# Side-chain requirements of a nanobody interface on a DUF91 domain

## The site and the starting binder

The target was a DUF91 domain-containing protein from Candidatus Bathyarchaeota archaeon, and the binder was a nanobody. The site poses a mixed chemical problem. Its strands offer a greasy surface (I19, V35, L41) with exposed backbone at Y33 and G39, while a neighboring helix presents L66, E69 and A70. Basic residues (K17, K23, K38, R72) surround both. A binder must therefore cover nonpolar surface, satisfy exposed polar backbone, and tolerate a largely positive rim.

Nothing here was tested at the bench: the structures and the effects on binding are all computed predictions. Each design was compared with the best one so far, called the reference. Residues are numbered sequentially along each chain.

Target sequence: MREAVLANPSLIEEGFKPISFEKKVKPGFIDVYGVDSKGRLVVVELKRSPAGREAVLQLARYLESLKGEAGRKIRGILAAPGLRKGAQKMLEKLDMEYKHLDPKLCFETLRKWKHRKISDYFKKTAAD

Starting nanobody, the first reference: EVQLVESGGGLVQAGGSLRLSCVASGIIIELHWIAWYRQPPGNERDWVATIHGDDIRYADSVKGRFTVSRDNAKNTLYLQMNSLEPEDTATYYCWDYNNLIWGQGTLVTVSS

This is the structural model for those sequences.
């Protein structure tokens, strides 16, 4: 999923730009750290399977760790193929966002980029 | 030891112009995501503009009046402010998205 977002950041939203991937913060590593079209900080948590409350809480911990340094509200987006019981209500309570992101669309995105032979975007890495 | 230092603020008449500077140390400013923000008296910080490489984005309230530029040799970001209005009165800050560092700010006062 991270590779697909690198290839096409619009999978998250139009105008979204990643600044870094796996950004180290105190409680762990943020999957995607970026900026939206209005200059706001955006933290994205990526899940390959339907996301539960624990993923929402993990995202909330990342946002809280950055809040003091940024001095402003930070957008949190949970990108997953679905939400498990209780996750939607928790996102709403914590003022965080859900983005439906289908693994099939991610594979299609990467397939299109490979046909363009954009080797620099998909350099062989030991990510797997 | 990343540091951002703003300068160039002052008192200006409505309709006037100012150029602010943001001098960076400990980073190469061209390689980072940098923003201008402003904080009107008694209010929250408002986004003004963001620059990275050739990608420059402006808040709707300043489009056409404010211009961001960069001098890579001086490691400095500029904010050219034209057609200033009393509503532009604020302390103006640089922000480095990559390091989460604010500058100290420079005060701009626009009088009627």

## CDR1, CDR2 and CDR3 against the strands

The first design combined two changes, W33→V in CDR1 and N98→E in CDR3. Engagement of the target by this variant was predicted to wane sharply, and the reference stayed. In the reference, W33 lay against target K17, I19 and V35, and the backbone of N98 hydrogen-bonded to K23. The model could not place the variant reliably, so its new contacts are unknown. Valine offers much less surface than tryptophan, which may have contributed, but the two changes were not separated.

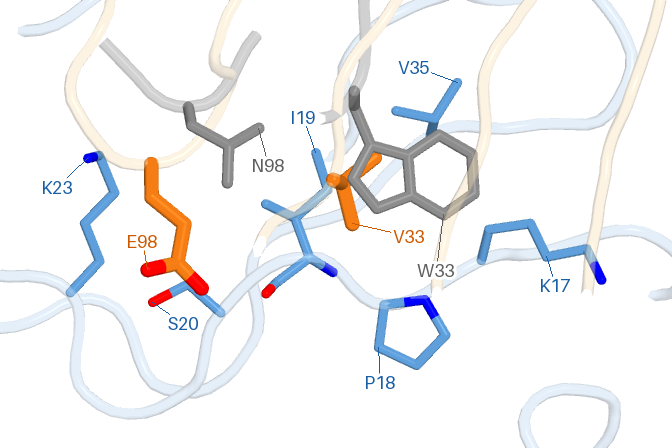
Binder changes W33→V and N98→E near target K17, I19, K23 and V35, with the old side chains gray, the new ones orange and the target residues blue. Here and below, any dashes link polar atoms that lie close in one sampled model; the description keeps to bonds found in a majority of the models.

The next design paired R57→Y in CDR2 with Y97→K in CDR3. This mutant should, by prediction, bind the target far less avidly than the reference, which was kept. The R57 side chain had hydrogen-bonded to the backbone of target G15 and D36. Y97 had touched I19, V35, G39 and L41, with its side chain bonded to the G39 backbone and its own backbone bonded to Y33. No dependable arrangement was modeled for the variant. Lysine probably suits this greasy, lysine-rimmed strand surface poorly, though the share due to R57→Y is unknown.

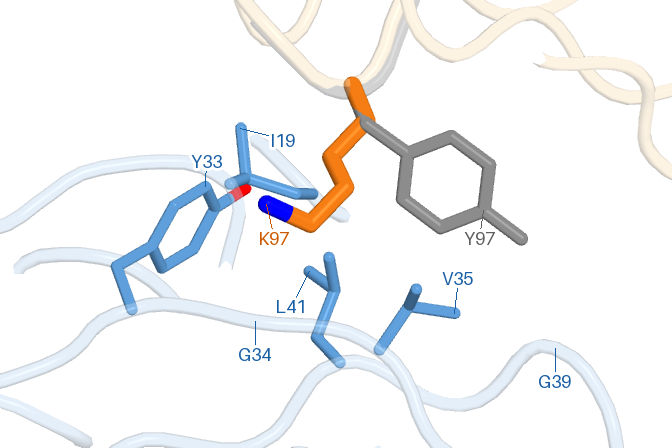
Binder change Y97→K, laid onto the reference pose, near target I19, Y33, V35, G39 and L41.

A third design joined Y97→W to L100→E, both in CDR3. As for this pair, the binder was predicted to end up binding much worse, and the reference was retained. Y97 held the strand contacts just described, while L100 lay against target E69 on the helix. With the variant's placement uncertain, neither loss can be traced contact by contact. Tryptophan keeps the aromatic character but not the tyrosine hydroxyl, and glutamate brings a negative charge toward acidic E69; either could have hurt.

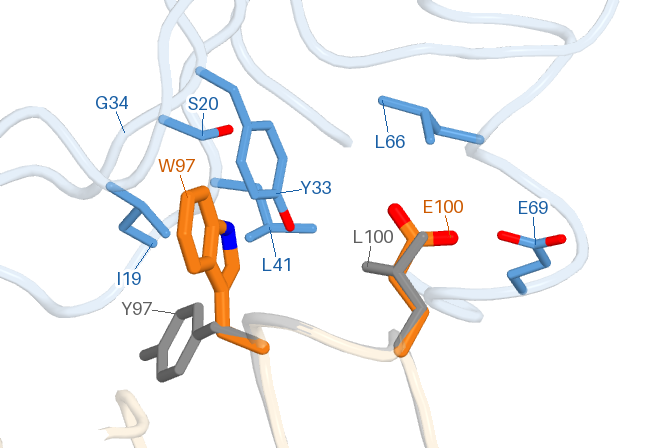
Binder changes Y97→W and L100→E, laid onto the reference pose, near target I19, Y33, L41, L66 and E69.

The fourth design carried W95→Y and Y97→K in CDR3. Set against the reference, this variant was predicted to be a far weaker binder of the target, so it was not carried forward. W95 had rested on target E69 and A70, beside the strand contacts of Y97. The model gave no trustworthy pose in which to look for replacements. Again a charged lysine stood in for an aromatic residue on nonpolar strands, a likely handicap, but the effect of W95→Y cannot be isolated.

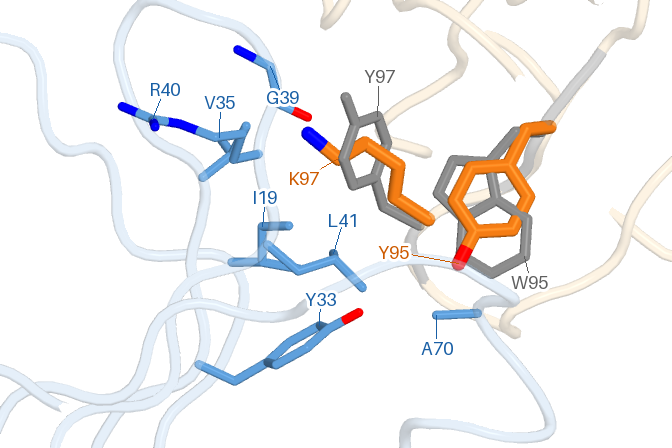
Binder changes W95→Y and Y97→K, laid onto the reference pose, near target I19, Y33, V35, G39, L41 and A70.

## Position 100 and the helix

A single change, L100→I, came next. According to the structural model, it left binding to the target about unaffected, and the reference remained in place. L100 had touched only target E69; isoleucine reached Y33, L66, E69 and A70. Elsewhere, R57 exchanged its contact with S37 for one with K17. Both side chains are aliphatic and alike in size, which probably explains the near-equivalence, and the wider set of contacts brought no clear predicted gain.

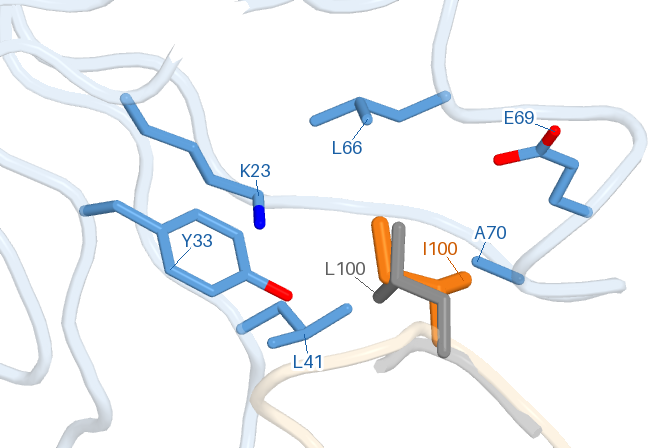
Binder change L100→I near target Y33, L66, E69 and A70.

The same position was then changed alone to an acid, L100→E. The modeled complex suggests that this change, versus the reference, greatly loosened binding to the target, and the reference was kept. Leucine's contact with target E69 was no longer supported by a reliable pose. Here the effect belongs to one substitution: a charged side chain probably cannot replace a greasy one at this spot.

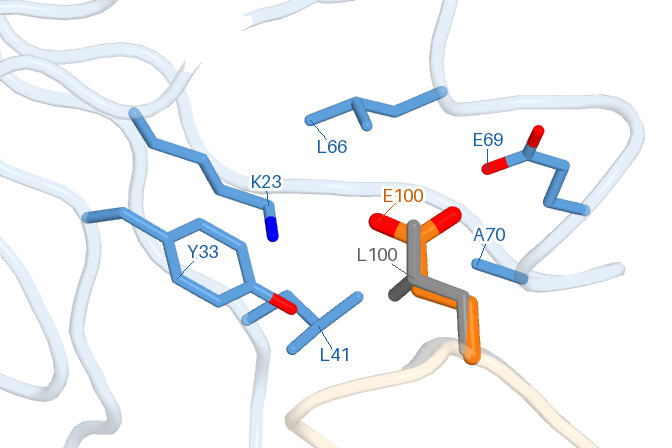
Binder change L100→E, laid onto the reference pose, near target Y33, L66, E69 and A70.

Another design combined I34→M in CDR1 with L100→P in CDR3. Engagement of the target by this variant was predicted to fall away severely, leaving the reference as it was. I34 had no steady contact with the target, whereas L100 touched E69. The variant's own interface could not be modeled with confidence. Proline is more rigid than leucine and may have disturbed the loop, but a contribution from I34→M cannot be excluded.

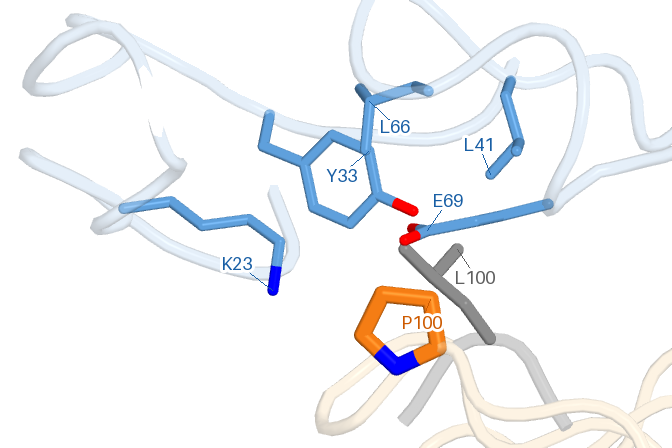
Binder change L100→P near target K23, Y33, L41, L66 and E69.

## CDR3 between strands and helix

Y97→H was examined by itself. This mutant should, by prediction, bind the target far less avidly than the reference, which again stayed. The tyrosine had covered I19, V35, G39 and L41 and made its side-chain hydrogen bond to the G39 backbone. Histidine yielded no dependable pose. It is smaller and more polar than tyrosine, so it probably covers this nonpolar surface less well. This design ties a large predicted loss to position 97 alone.

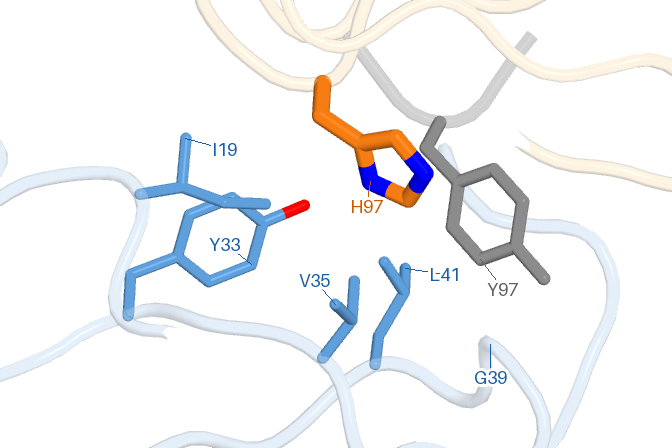
Binder change Y97→H near target I19, Y33, V35, G39 and L41.

Next, Y97→K was combined with L100→V. As for this double change, the binder was predicted to end up binding much worse, and it was set aside. The strand contacts of Y97 and the E69 contact of L100 were both put at risk, and no settled arrangement replaced them. Valine is still aliphatic, if smaller than leucine, so the charge introduced at position 97 is the more suspect change; the pairing does not prove it.

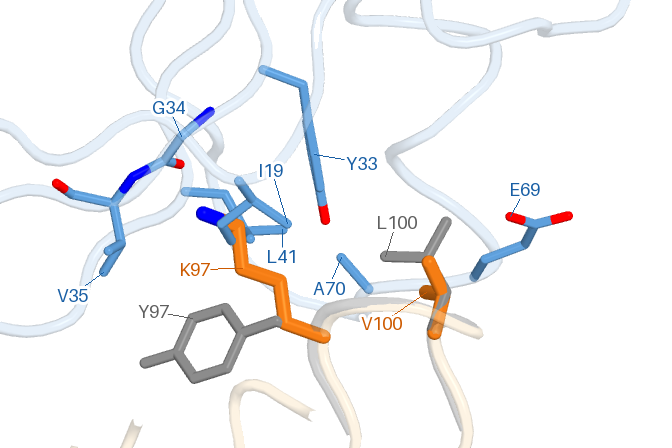
Binder changes Y97→K and L100→V, laid onto the reference pose, near target I19, Y33, V35, L41, E69 and A70.

## CDR1 and CDR2 beyond the direct contacts

Two changes outside the contact surface were made together, E30→G in CDR1 and H52→G in CDR2. Set against the reference, this variant was predicted to be a stronger binder of the target, and it became the new reference. Neither position touched the target steadily before or after. Elsewhere, the Y37 side chain lost its hydrogen bond to the G39 backbone, and R57 no longer sat as a like charge close to K17. These contacts do not clearly account for the gain, which belongs to the pair.

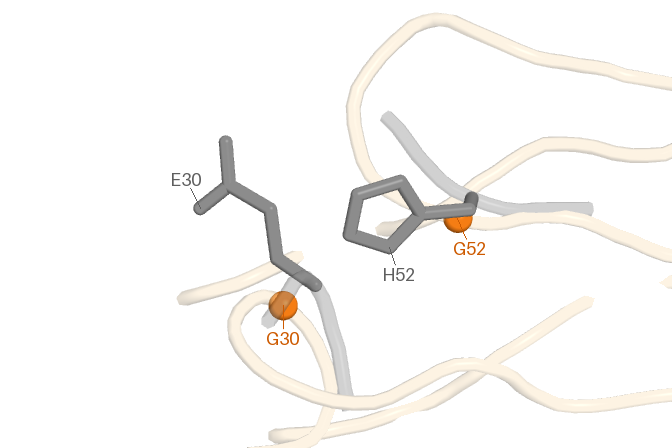
Binder changes E30→G and H52→G, with no target residue close enough to be drawn.

L31→D in CDR1 and D54→G in CDR2 were then added to that design. According to the structural model, this pair increased binding to the target, and the result became the reference. Neither residue had a steady target contact in either version. One change added an acid and the other removed one, so overall charge was unaltered. The contacts do not explain the improvement or show which change mattered.

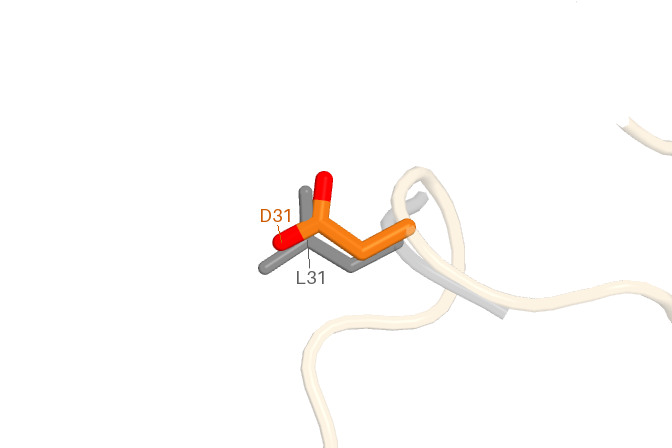
Binder change L31→D, with no target residue close enough to be drawn.

## CDR3 and its CDR2 neighbor

The next design joined R57→Y in CDR2 to Y97→F in CDR3. The modeled complex suggests that this pair, versus the reference, greatly loosened binding to the target; the reference was unchanged. R57 had bonded through its side chain to the G15 and D36 backbone and touched K17 and S37. Y97 had kept its full set of strand contacts. Phenylalanine preserves the ring but lacks the hydroxyl needed for tyrosine's side-chain hydrogen bond to G39. That loss may have mattered, as may the loss of arginine.

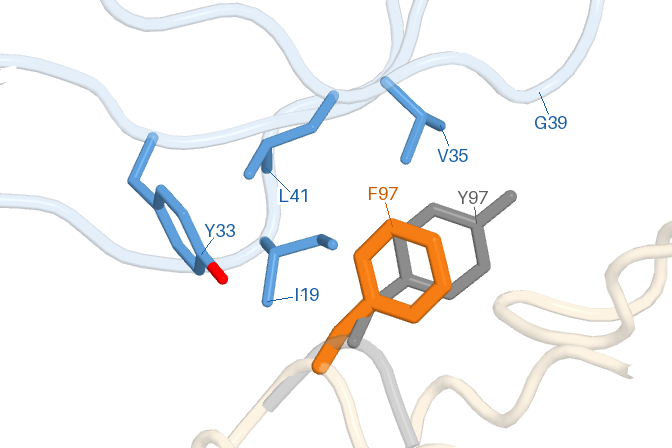
Binder change Y97→F near target I19, Y33, V35, G39 and L41.

Y97→T and N98→H, adjacent in CDR3, were tried together. Engagement of the target by this variant was predicted to drop steeply, and the reference was retained. Y97 supplied the broad strand contact, and N98 a backbone hydrogen bond to K23. Neither could be located reliably in the variant. Threonine is far smaller than tyrosine and has no ring, a probable cause of lost coverage, though N98→H may also have contributed.

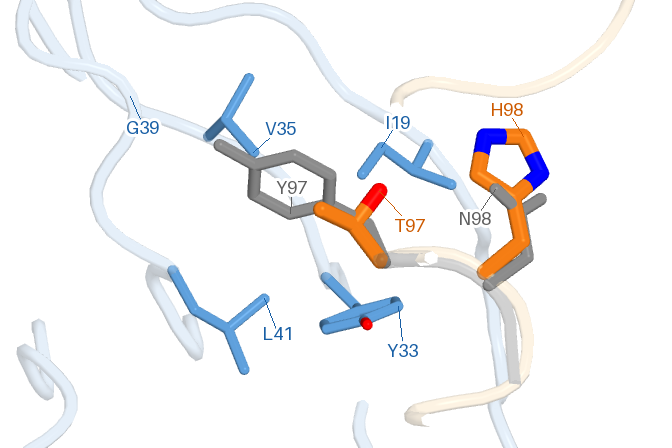
Binder changes Y97→T and N98→H near target I19, Y33, V35, G39 and L41.

N99→T, a neighboring CDR3 change, was made alone. This mutant should, by prediction, bind the target more avidly than the reference, and it took over that role. Position 99 had no steady target contact with either residue, and Y97 lost its contact with L41. The gain is therefore not explained by the contacts, although it can be assigned to this one substitution.

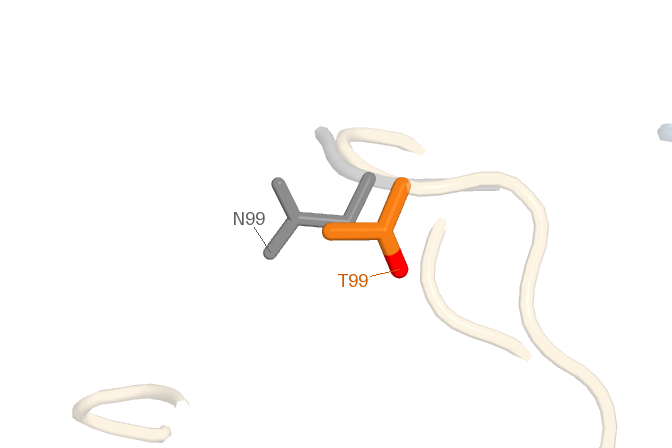
Binder change N99→T, with no target residue close enough to be drawn.

Y97→G and L100→Y followed as a pair. As for this design, the binder was predicted to end up binding much worse, and the reference held. Y97 still touched I19, V35 and G39 and kept its hydrogen bonds to Y33 and G39, while L100 touched E69. The variant had no reliably modeled interface. Glycine has no side chain with which to cover the strands, a likely weakness; the effect of the larger, more polar tyrosine at position 100 remains unresolved.

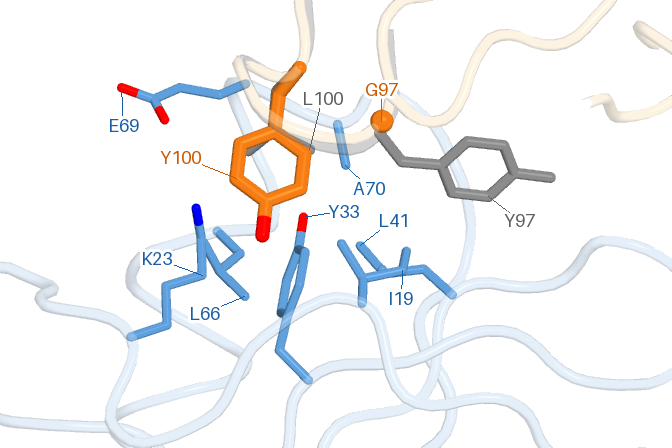
Binder changes Y97→G and L100→Y, laid onto the reference pose, near target I19, Y33, L41, L66, E69 and A70.

L100→S was tested without a partner. Set against the reference, this variant was predicted to be a far weaker binder of the target and was not adopted. The leucine contact with E69 had no dependable counterpart. Serine is small and polar, so it probably fails to supply the greasy surface that leucine provided.

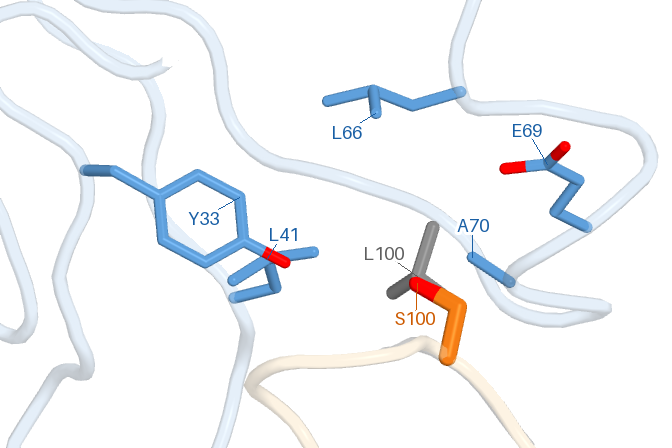
Binder change L100→S, laid onto the reference pose, near target Y33, L41, L66, E69 and A70.

## CDR1 and CDR3 at the edges of the site

W33→F returned to the CDR1 aromatic. According to the structural model, this change left binding to the target about unaffected, and the reference stayed. Phenylalanine touched the same K17, I19 and V35 as tryptophan. The G53 backbone also gained a hydrogen bond to K17, and D55 came into contact with that lysine. A smaller aromatic ring probably suffices here, and the extra contacts gave no clear predicted advantage.

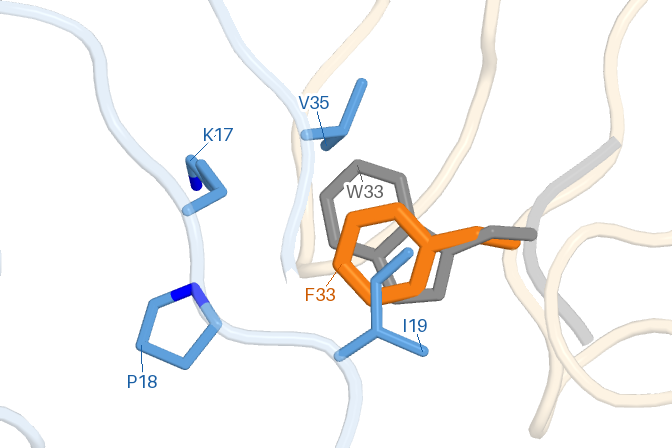
Binder change W33→F near target K17, P18, I19 and V35.

L100→K placed a basic residue beside the helix. The modeled complex suggests that this change, versus the reference, greatly loosened binding to the target, so it was dropped. Leucine had touched E69, and lysine could in principle pair with that acid, yet no trustworthy pose emerged. Opposite charge apparently did not compensate for losing a nonpolar side chain.

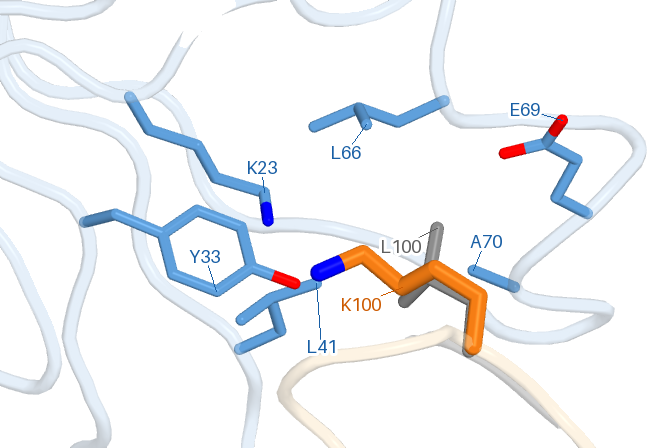
Binder change L100→K, laid onto the reference pose, near target K23, Y33, L66, E69 and A70.

I28→D in CDR1 was combined with L100→F in CDR3. Engagement of the target by this variant was predicted to wane, plainly but less drastically than with lysine at position 100, and the reference was kept. Position 28 had no steady target contact before or after. Phenylalanine touched K23, Y33, L66, E69 and A70, where leucine had touched only E69, and Y97 regained L41. However, W95 lost A70 and the N98 backbone lost its bond to K23. The bulkier ring may have displaced these neighbors, but I28→D was also present.

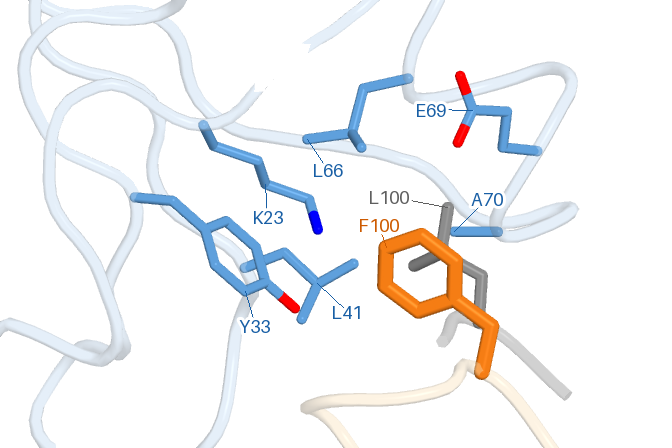
Binder change L100→F near target K23, Y33, L66, E69 and A70.

## The resulting complex

The best design overall was the one completed by N99→T. It carried E30→G, L31→D, H52→G, D54→G and N99→T, and its predicted binding was far better than that of the starting nanobody.

Final nanobody: EVQLVESGGGLVQAGGSLRLSCVASGIIIGDHWIAWYRQPPGNERDWVATIGGGDIRYADSVKGRFTVSRDNAKNTLYLQMNSLEPEDTATYYCWDYNTLIWGQGTLVTVSS

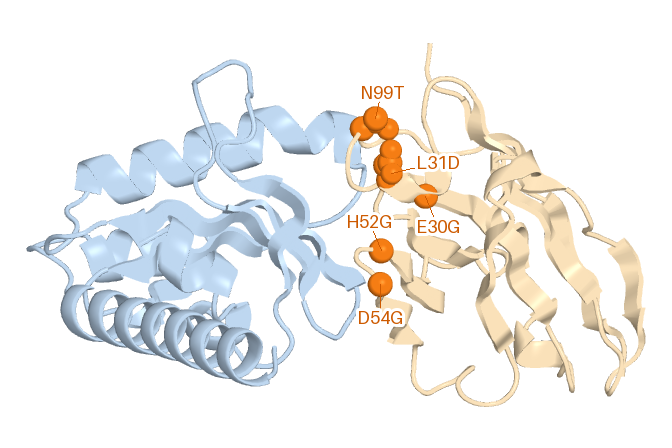
The whole final complex, with the target pale blue, the binder pale orange and the side chains that differ from the start shown as orange spheres.

## What this target wants from a binder

The predictions favor a nonpolar and aromatic core that leaves the strand and helix contacts intact. At position 97, they favor tyrosine, which covers I19, V35 and G39 and hydrogen-bonds to the strand backbone. Histidine alone was predicted to be very costly; lysine, tryptophan, phenylalanine, threonine and glycine also fared badly, but always alongside another change.

Position 100, facing E69, favors a medium-sized aliphatic side chain: leucine and isoleucine were predicted to be nearly equivalent. Glutamate, lysine and serine each failed alone, so charged or small polar residues are best avoided there. The cases against proline, valine, tyrosine and phenylalanine are less certain because each had a partner. Position 33 favors an aromatic residue against K17, I19 and V35, with tryptophan and phenylalanine about equal; valine's poor result was confounded by N98→E.

Keeping R57, W95 and N98 is the cautious choice, since they contact the target and every design that changed them was predicted to be much worse, though none isolated their roles. Finally, positions 30, 31, 52, 54 and 99 deserve attention despite lacking steady contacts. Changes there produced all the predicted gains, for reasons the modeled interface does not reveal.